Nanobody mutations against a Streptomycetaceae SH3b domain-containing protein

Target, an SH3b domain-containing protein from Streptomycetaceae (possibly one domain of it): MNCNWDPNRGTTGVSIVTTKSIKLRYGPAAGCGFIGLSDMSVPTQLWAVCKYRNPDSGNTWYYVDPDESTWRKGWIYSGNVKVGSGTIPNC

Starting nanobody, numbered sequentially along the chain: QVQLVQSGGGLVQAGGSLRLSCAASVRLSSLYSMGWYRQAPGKQRELVADIFPGGITLYADSGKGRFTISRDNAKNTVYLQMNRLKPEDTAVYYCHARIRGSRGERAWGQGTQVTVSS

Predicted starting complex, target first:
Amino acid sequence: MNCNWDPNRGTTGVSIVTTKSIKLRYGPAAGCGFIGLSDMSVPTQLWAVCKYRNPDSGNTWYYVDPDESTWRKGWIYSGNVKVGSGTIPNC
Amino acid sequence: QVQLVQSGGGLVQAGGSLRLSCAASVRLSSLYSMGWYRQAPGKQRELVADIFPGGITLYADSGKGRFTISRDNAKNTVYLQMNRLKPEDTAVYYCHARIRGSRGERAWGQGTQVTVSS
Repeated sequence: MNCNWDPNRGTTGVSIVTTKSIKLRYGPAAGCGFIGLSDMSVPTQLWAVCKYRNPDSGNTWYYVDPDESTWRKGWIYSGNVKVGSGTIPNC
Repeated sequence: QVQLVQSGGGLVQAGGSLRLSCAASVRLSSLYSMGWYRQAPGKQRELVADIFPGGITLYADSGKGRFTISRDNAKNTVYLQMNRLKPEDTAVYYCHARIRGSRGERAWGQGTQVTVSS
């Protein structure tokens, strides 16, 4: 389980919007720690970078860009979001 | 400054339809999102619908299945189509936008009254 993974890829134009009050994580697993102190509100718009299917859980995670100059990219579980049209590459 | 100018609304019989329009003073692509809130007398302003880049839409449960949000990028305009209107849909409807590059900043339209009579 890699809870310190920051893929070095360009941000896509695919929109991702939160549907649950949640934080981004340092890695693509439920056991990975949360980034920051407060949950993102619903809805919060994010930009997709890449996706990863966690082979242990079978769950899909998105690495996302918050589109804020002071916020870092992070991981969000696919069940907590809606995803817009477009292709999100594998990390 | 982003300005939102609303049109549409008015009095309609229960079961009828209305289409609300909201024109933005900027290109829609320069905003995070646009949407609609409503406020009935004595109640808090509540989300009705939001539309985001990439075609993502969110709807409040109260209008789900009856209301459709859409946009026309060429006209910088967002629409709310409201079908099968009920008296409980009576409220002032406000267009809103979330501004890119600004945390939590919103622009609001002037409001339009929708009244649904039985």

All structures and binding outcomes here are computed predictions, and none has been measured.

The first variant is F52S+I56L, in the nanobody's CDR2. The starting design has no reliable binding pose, so neither old residue has known contacts. The variant ranks worse. Its placement is also uncertain, leaving no structural explanation, and the start remains the reference.

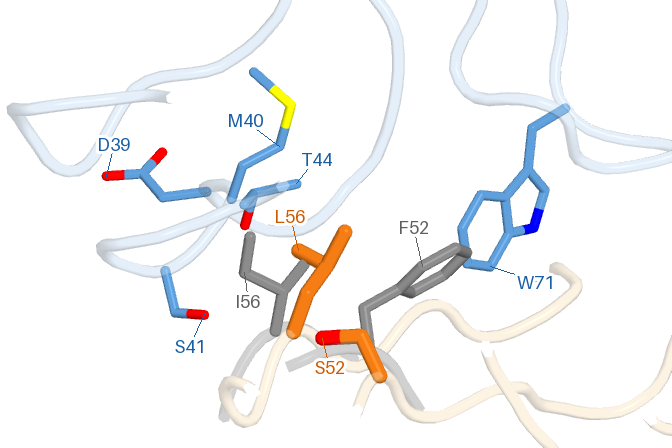
I56L and F52S near target Asp39, Met40, Ser41, Thr44 and Trp71, with the old binder laid onto the new pose (old side chains gray, new ones orange, target residues blue). The close-ups each come from a single predicted structure, whose polar contacts are dashed; some don't hold up in repeat predictions, and the text doesn't count them.

Y32R replaces a CDR1 tyrosine whose partners are likewise unknown. Predicted binding is far stronger, and this becomes the reference. Arg32 forms salt bridges with target Asp67 and Glu68, lies against and hydrogen bonds to Gln45, and reaches the backbone of Gln45, Pro66 and Asp67. A long, positive side chain with several hydrogen bond donors suits this acidic loop and probably anchors the pose.

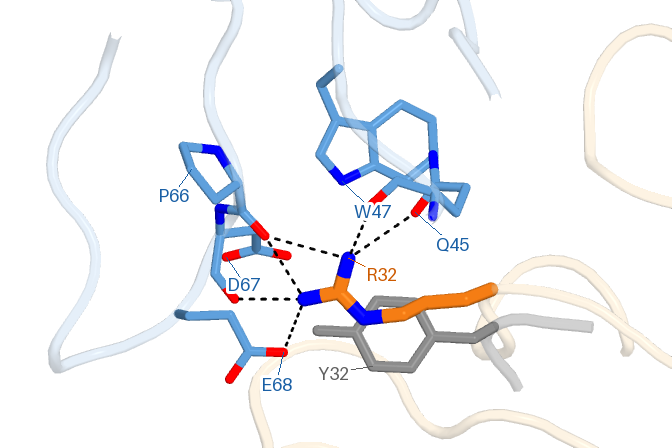
Y32R with target Gln45, Trp47, Pro66, Asp67 and Glu68.

Next comes I56P+R100E. In CDR2, Ile56 rests against target Ser15, Val17, Lys82, Val83 and Gly84, while Arg100 in CDR3 leans on target Trp47. The variant ranks far worse and loses its defined pose. Proline could distort CDR2, and glutamate could be repelled by the acidic loop, but the two effects cannot be separated.

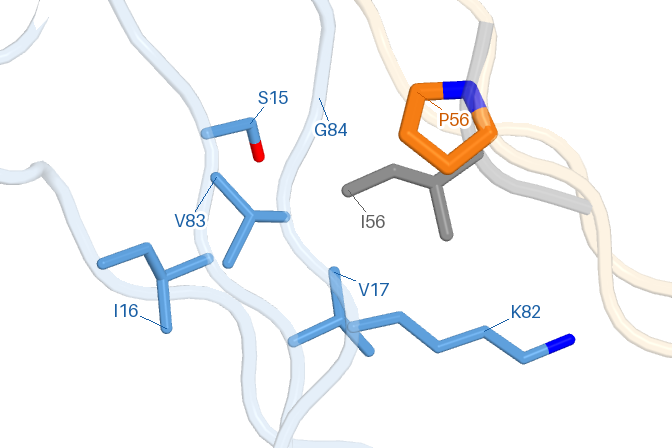
I56P laid onto the earlier design's pose, with target Ser15, Ile16, Val17, Lys82, Val83 and Gly84.

L28F+P53I changes CDR1's Leu28, which has no consistent contact, and CDR2's Pro53, which touches target Trp47. The pair is predicted to strengthen binding and is carried forward. Phe28 finds no steady partner. Ile53 contacts target Gln45 and Trp47, and its backbone hydrogen bonds to Ser15, plausibly because it has the amide hydrogen that proline lacks. Binder Ile56 also gains target Ile16, while binder Gly54 loses a backbone hydrogen bond with Ser85. The contacts point toward position 53, although neither mutation is tested alone.

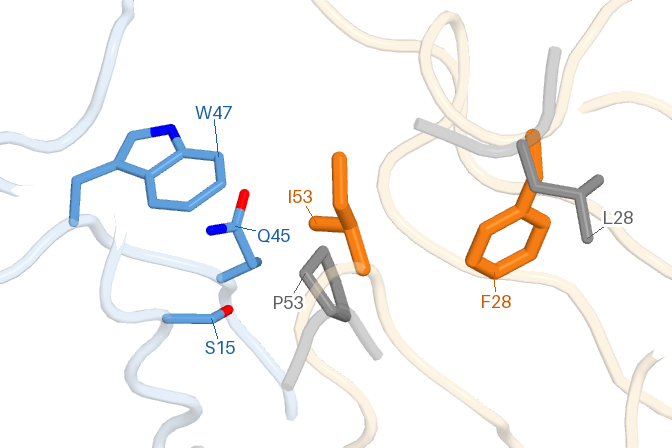
P53I and L28F, with target Ser15, Gln45 and Trp47.

In I56W+R103H, the outgoing Ile56 is nestled among target Ser15 to Val17 and Lys82 to Gly84, whereas Arg103 of CDR3 only grazes Glu68 and Thr70. Predicted binding is much weaker, and no dependable pose remains. Tryptophan may be too bulky for the spot isoleucine fills, though His103 could share the blame.

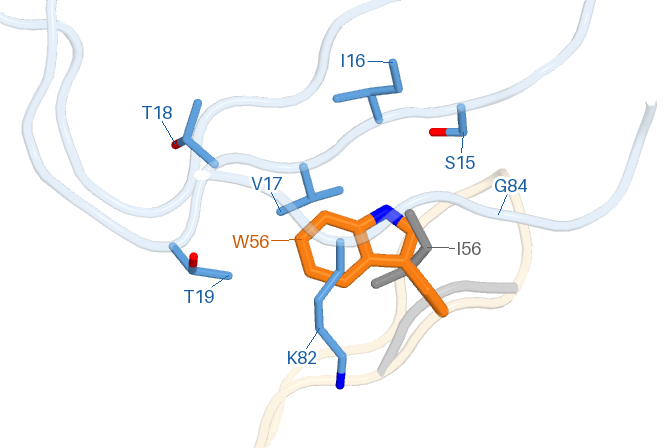
I56W laid onto the earlier design's pose, with target Ser15 to Thr19, Lys82 and Gly84.

G55D+E105A alters a CDR2 and a CDR3 residue, neither in regular touch with the target. It ranks better and becomes the reference. Asp55 and Ala105 make no lasting contact either, so the interface does not explain the gain. An effect on loop shape is possible.

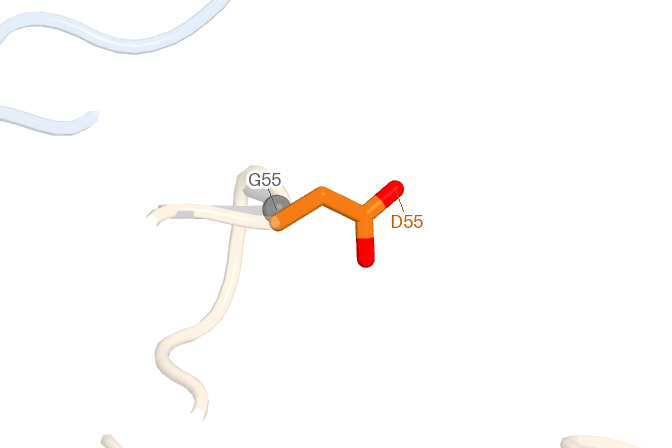
G55D, with no target residue close enough to draw.

R32Y puts tyrosine back in CDR1. The reference's Arg32 holds target Gln45, the backbone at Gln45, Pro66 and Asp67, and a salt bridge to Glu68. The reversal is expected to hurt binding. Tyr32 lies against Gln45 and Asp67 and hydrogen bonds to Asp67 and Glu68, but the salt bridge and the backbone network are gone, and binder Ile53 loses Gln45. The neutral ring seems to replace only part of what arginine provides.

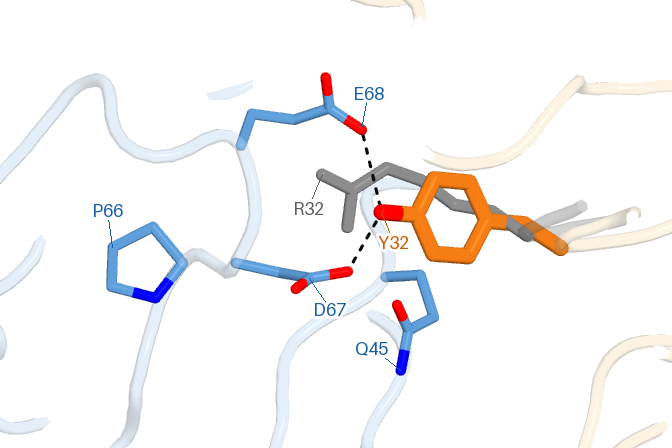
R32Y with target Gln45, Pro66, Asp67 and Glu68.

R32K+F52W changes that same arginine along with Phe52, which covers target Val17, Pro43 and Gln45. Predicted binding is weaker. Lys32 keeps only the Glu68 salt bridge, while Trp52 has the same partners as phenylalanine. Binder Ile53, Leu58 and Arg98 lose their respective contacts with target Gln45, Lys82 and Pro43. Charge alone may not substitute for arginine's hydrogen bonds, and the larger ring may also disturb the fit.

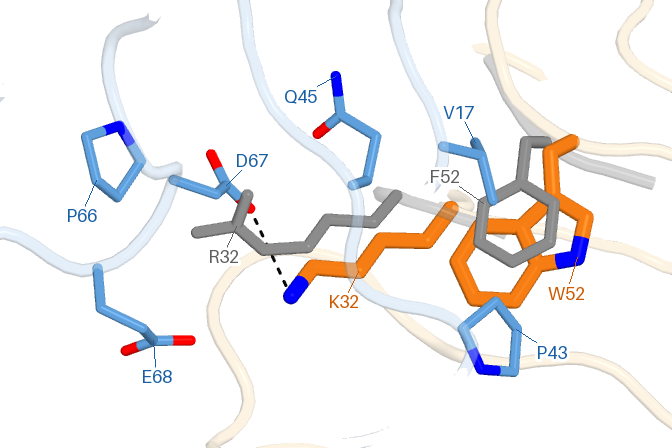
F52W and R32K with target Val17, Pro43, Gln45, Pro66, Asp67 and Glu68.

With I53F+S102Y, aromatics replace Ile53, which touches target Gln45 and Trp47 and bonds to Ser15, and CDR3's Ser102, which just brushes Glu68. This ranks worse. Phe53 keeps the Ser15 bond and Trp47 but loses Gln45, and Tyr102 remains at the fringe of Glu68. The extra bulk apparently buys no useful contact.

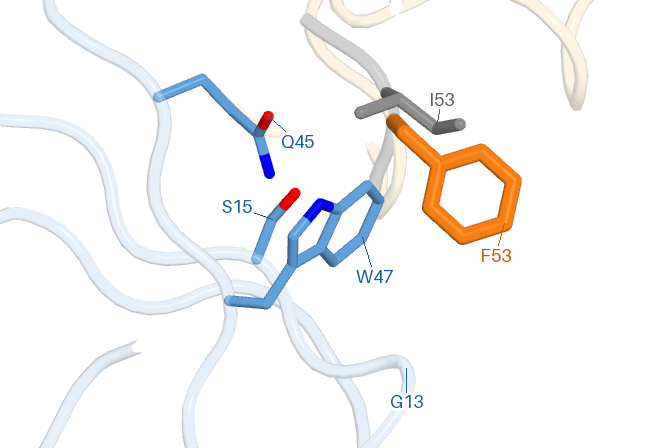
I53F with target Gly13, Ser15, Gln45 and Trp47.

R32H+R100K replaces both Arg32, with its network from target Gln45 to Glu68, and Arg100, which in this reference rests on Trp47 and forms a salt bridge with Asp67. The pair is predicted to weaken binding sharply. His32 retains only Gln45, and Lys100 has no stable partner. Binder Ile53 also loses Gln45, and binder Arg103 loses Trp71. Histidine is shorter and mostly neutral, and lysine lacks the flat guanidinium group that can lie on an aromatic ring, so both may contribute.

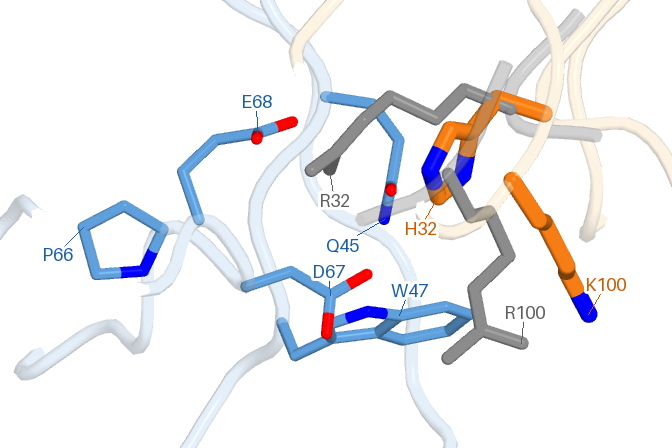
R32H and R100K with target Gln45, Trp47, Pro66, Asp67 and Glu68.

I53F+R103N again swaps the isoleucine beside target Gln45 and Trp47, this time with Arg103, which here touches target Trp71 and bonds to Glu68 through its own backbone. The variant ranks worse. Both positions keep their backbone hydrogen bonds, but Phe53 loses Gln45 and the shorter Asn103 loses Trp71. Two setbacks with Phe53 suggest that isoleucine fits better, though each includes a second mutation.

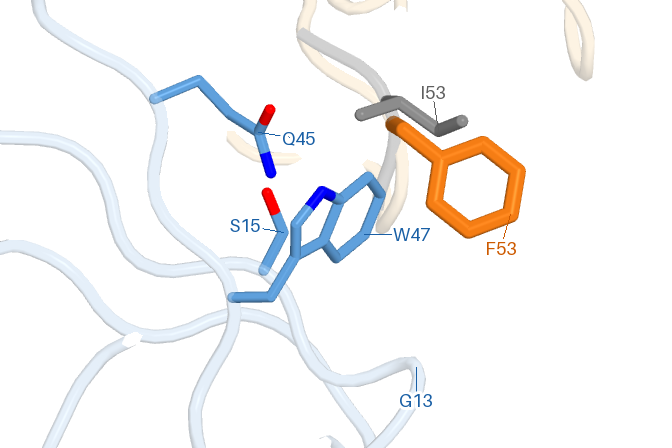
I53F beside target Gly13, Ser15, Gln45 and Trp47.

F52W+S102L enlarges the ring over target Val17, Pro43 and Gln45 and replaces the serine at the edge of Glu68. It is expected to hurt binding. Trp52 keeps those partners and Leu102 now presses against Glu68, but binder Arg32 no longer lies against Gln45 or bonds to the backbone of Gln45 and Asp67. Since positions 32 and 52 share Gln45, the larger ring may be crowding the arginine.

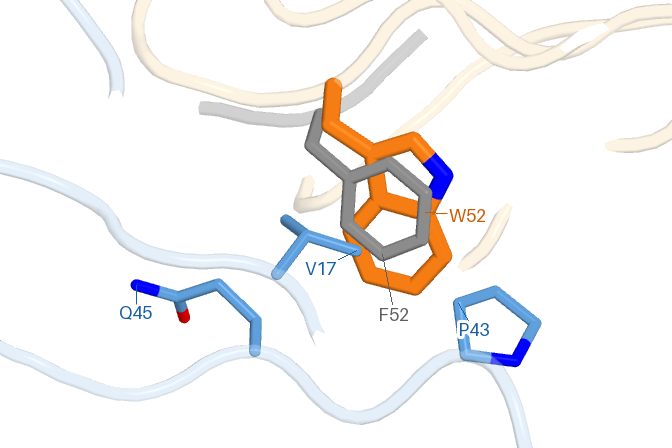
F52W with target Val17, Pro43 and Gln45.

R32L+L58I exchanges Arg32, with its hydrogen bonds and Glu68 salt bridge, and CDR2's Leu58, which touches target Pro43 and Lys82. Predicted binding is stronger, making this the new reference. Leu32 lies against Gln45 and Glu68, Ile58 shifts to Val17, and the backbone of binder Gly101 gains a hydrogen bond to Glu68. Binder Ile53 loses Gln45, Arg98 loses its hold on Pro43, and Arg100 loses its Asp67 salt bridge. Better nonpolar fit may outweigh the lost polar bonds, which are costly to strip of water. Neither mutation can be credited alone, but a positive charge at 32 is evidently dispensable in this design.

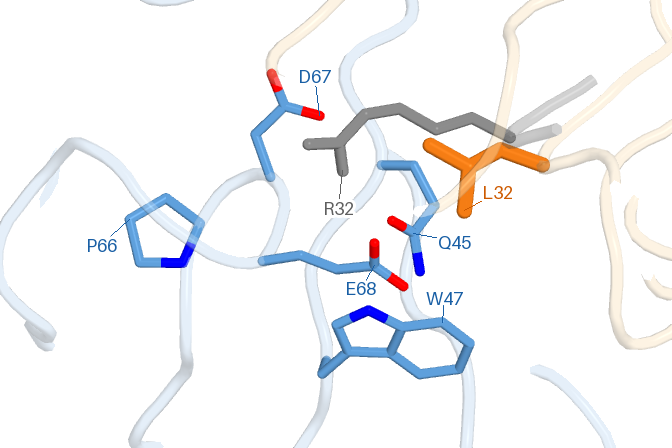
R32L with target Gln45, Trp47, Pro66, Asp67 and Glu68.

D50E lengthens an acidic CDR2 residue that skims target Pro43. Predicted binding is about the same, so the reference stays. Glu50 is just as marginal a contact, which probably explains why the extra methylene matters so little.

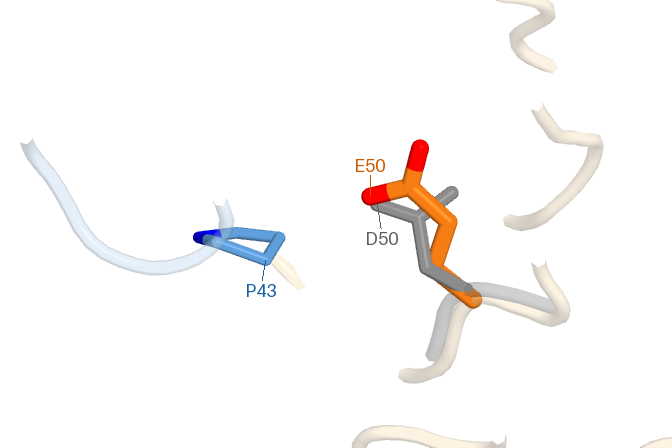
D50E with target Pro43.

I53P+I58L restores two starting residues, removing Ile53, which bonds to target Ser15 and touches Trp47, and Ile58, which sits on Val17. It ranks far worse. Pro53 keeps Trp47 but loses the Ser15 bond, and Leu58 returns to Pro43 and Lys82. Binder Leu32 loses Gln45, and binder Ile56 loses Ile16. This supports a role for the backbone amide at 53, although the change at 58 may matter too.

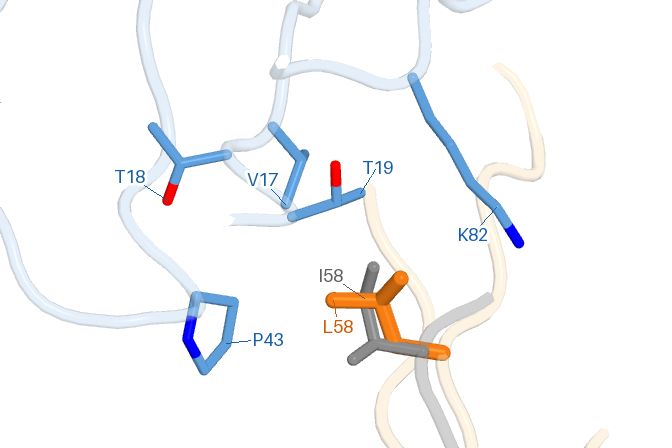
I58L with target Val17, Thr18, Thr19, Pro43 and Lys82.

L32K puts a charge in place of the leucine lying against target Gln45 and Glu68. The mutation is predicted to weaken binding. Lys32 makes a salt bridge with Glu68 but gives up Gln45. That trade suggests that contact with Gln45, which both leucine and arginine provide, is worth more than a lone ion pair.

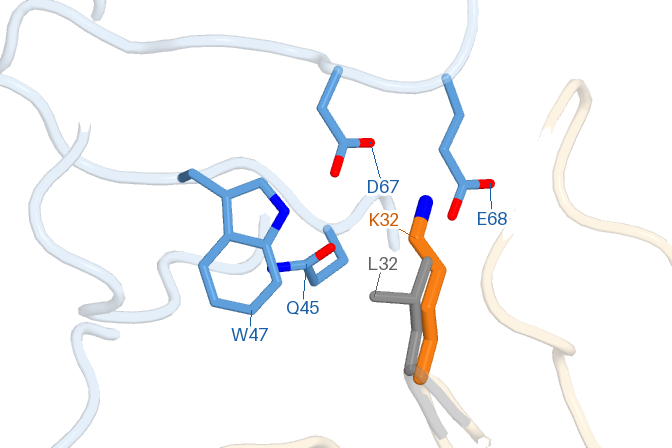
L32K with target Gln45, Trp47, Asp67 and Glu68.

D50E+R98Y changes Asp50 and CDR3's Arg98, both only lightly touching target Pro43. Predicted binding is weaker. The replacements stay peripheral, and binder Leu32 loses Gln45. Because D50E alone makes little difference, R98Y is the likelier cause, perhaps through an indirect shift of the loops.

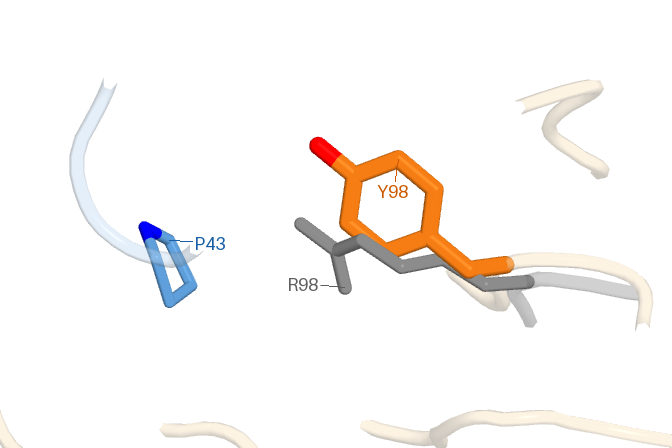
R98Y with target Pro43.

G54T adds a side chain to a CDR2 glycine that just reaches target Gly84 and Ser85. The variant ranks far worse. Thr54 contacts target Ser15, binder Leu47 gains Val42 and Pro43, and binder Asp50 settles against Pro43. However, binder Ile53 loses both its Ser15 bond and Trp47, and Ile56 loses Ile16. The branched threonine probably needs more room or a different backbone shape, pulling its neighbors out of position.

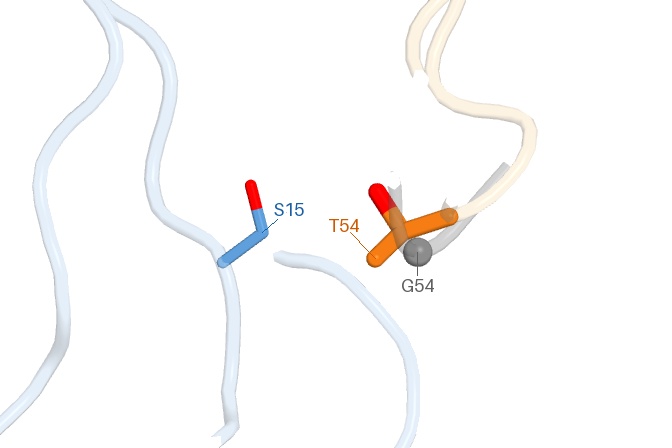
G54T with target Ser15.

The best design overall is the one reached with R32L+L58I. It carries L28F+Y32L+P53I+G55D+L58I+E105A relative to the start, ranks far better, and has a confidently modelled interface.

Final sequence: QVQLVQSGGGLVQAGGSLRLSCAASVRFSSLLSMGWYRQAPGKQRELVADIFIGDITIYADSGKGRFTISRDNAKNTVYLQMNRLKPEDTAVYYCHARIRGSRGARAWGQGTQVTVSS

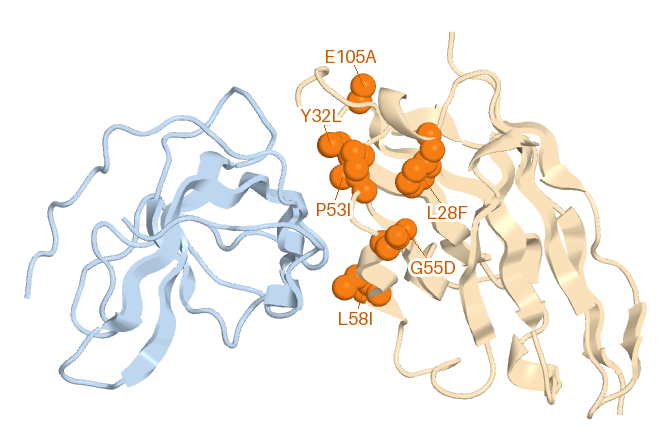
The final complex, with the target pale blue, the binder pale orange and side chains that differ from the start as orange spheres.

The predictions favor a binder whose CDR2 fits closely against the target's strands, using moderately sized hydrophobic side chains. Binder Phe52 covers target Val17, Pro43 and Gln45, Ile56 lies across Ser15 to Val17 and Lys82 to Gly84, and Ile58 adds to the cover of Val17. Position 53 appears to need both a side chain that fits against target Trp47 and a backbone able to bond to Ser15, which isoleucine supplies. Binder Thr57 adds a backbone hydrogen bond to Lys82, and glycine is preferred to threonine at 54.

Toward the target's acidic loop, the predictions favor a residue at binder position 32 that fits against Gln45 and Glu68: leucine, in the company of Ile58, or arginine with its wider hydrogen bond network. In CDR3, they favor keeping Arg100 on target Trp47, with the Gly101 backbone bonding to Glu68.

The clearest things to avoid for predicted binding are threonine at 54, and lysine or tyrosine at 32. Larger aromatics at 52, 53 or 56, proline at 53 or 56, and replacements for Arg98, Arg100 or Arg103 also look unfavorable, though that evidence comes from paired mutations. New contacts are not expected to help when they disrupt the CDR2 fit around target Ser15 and Trp47.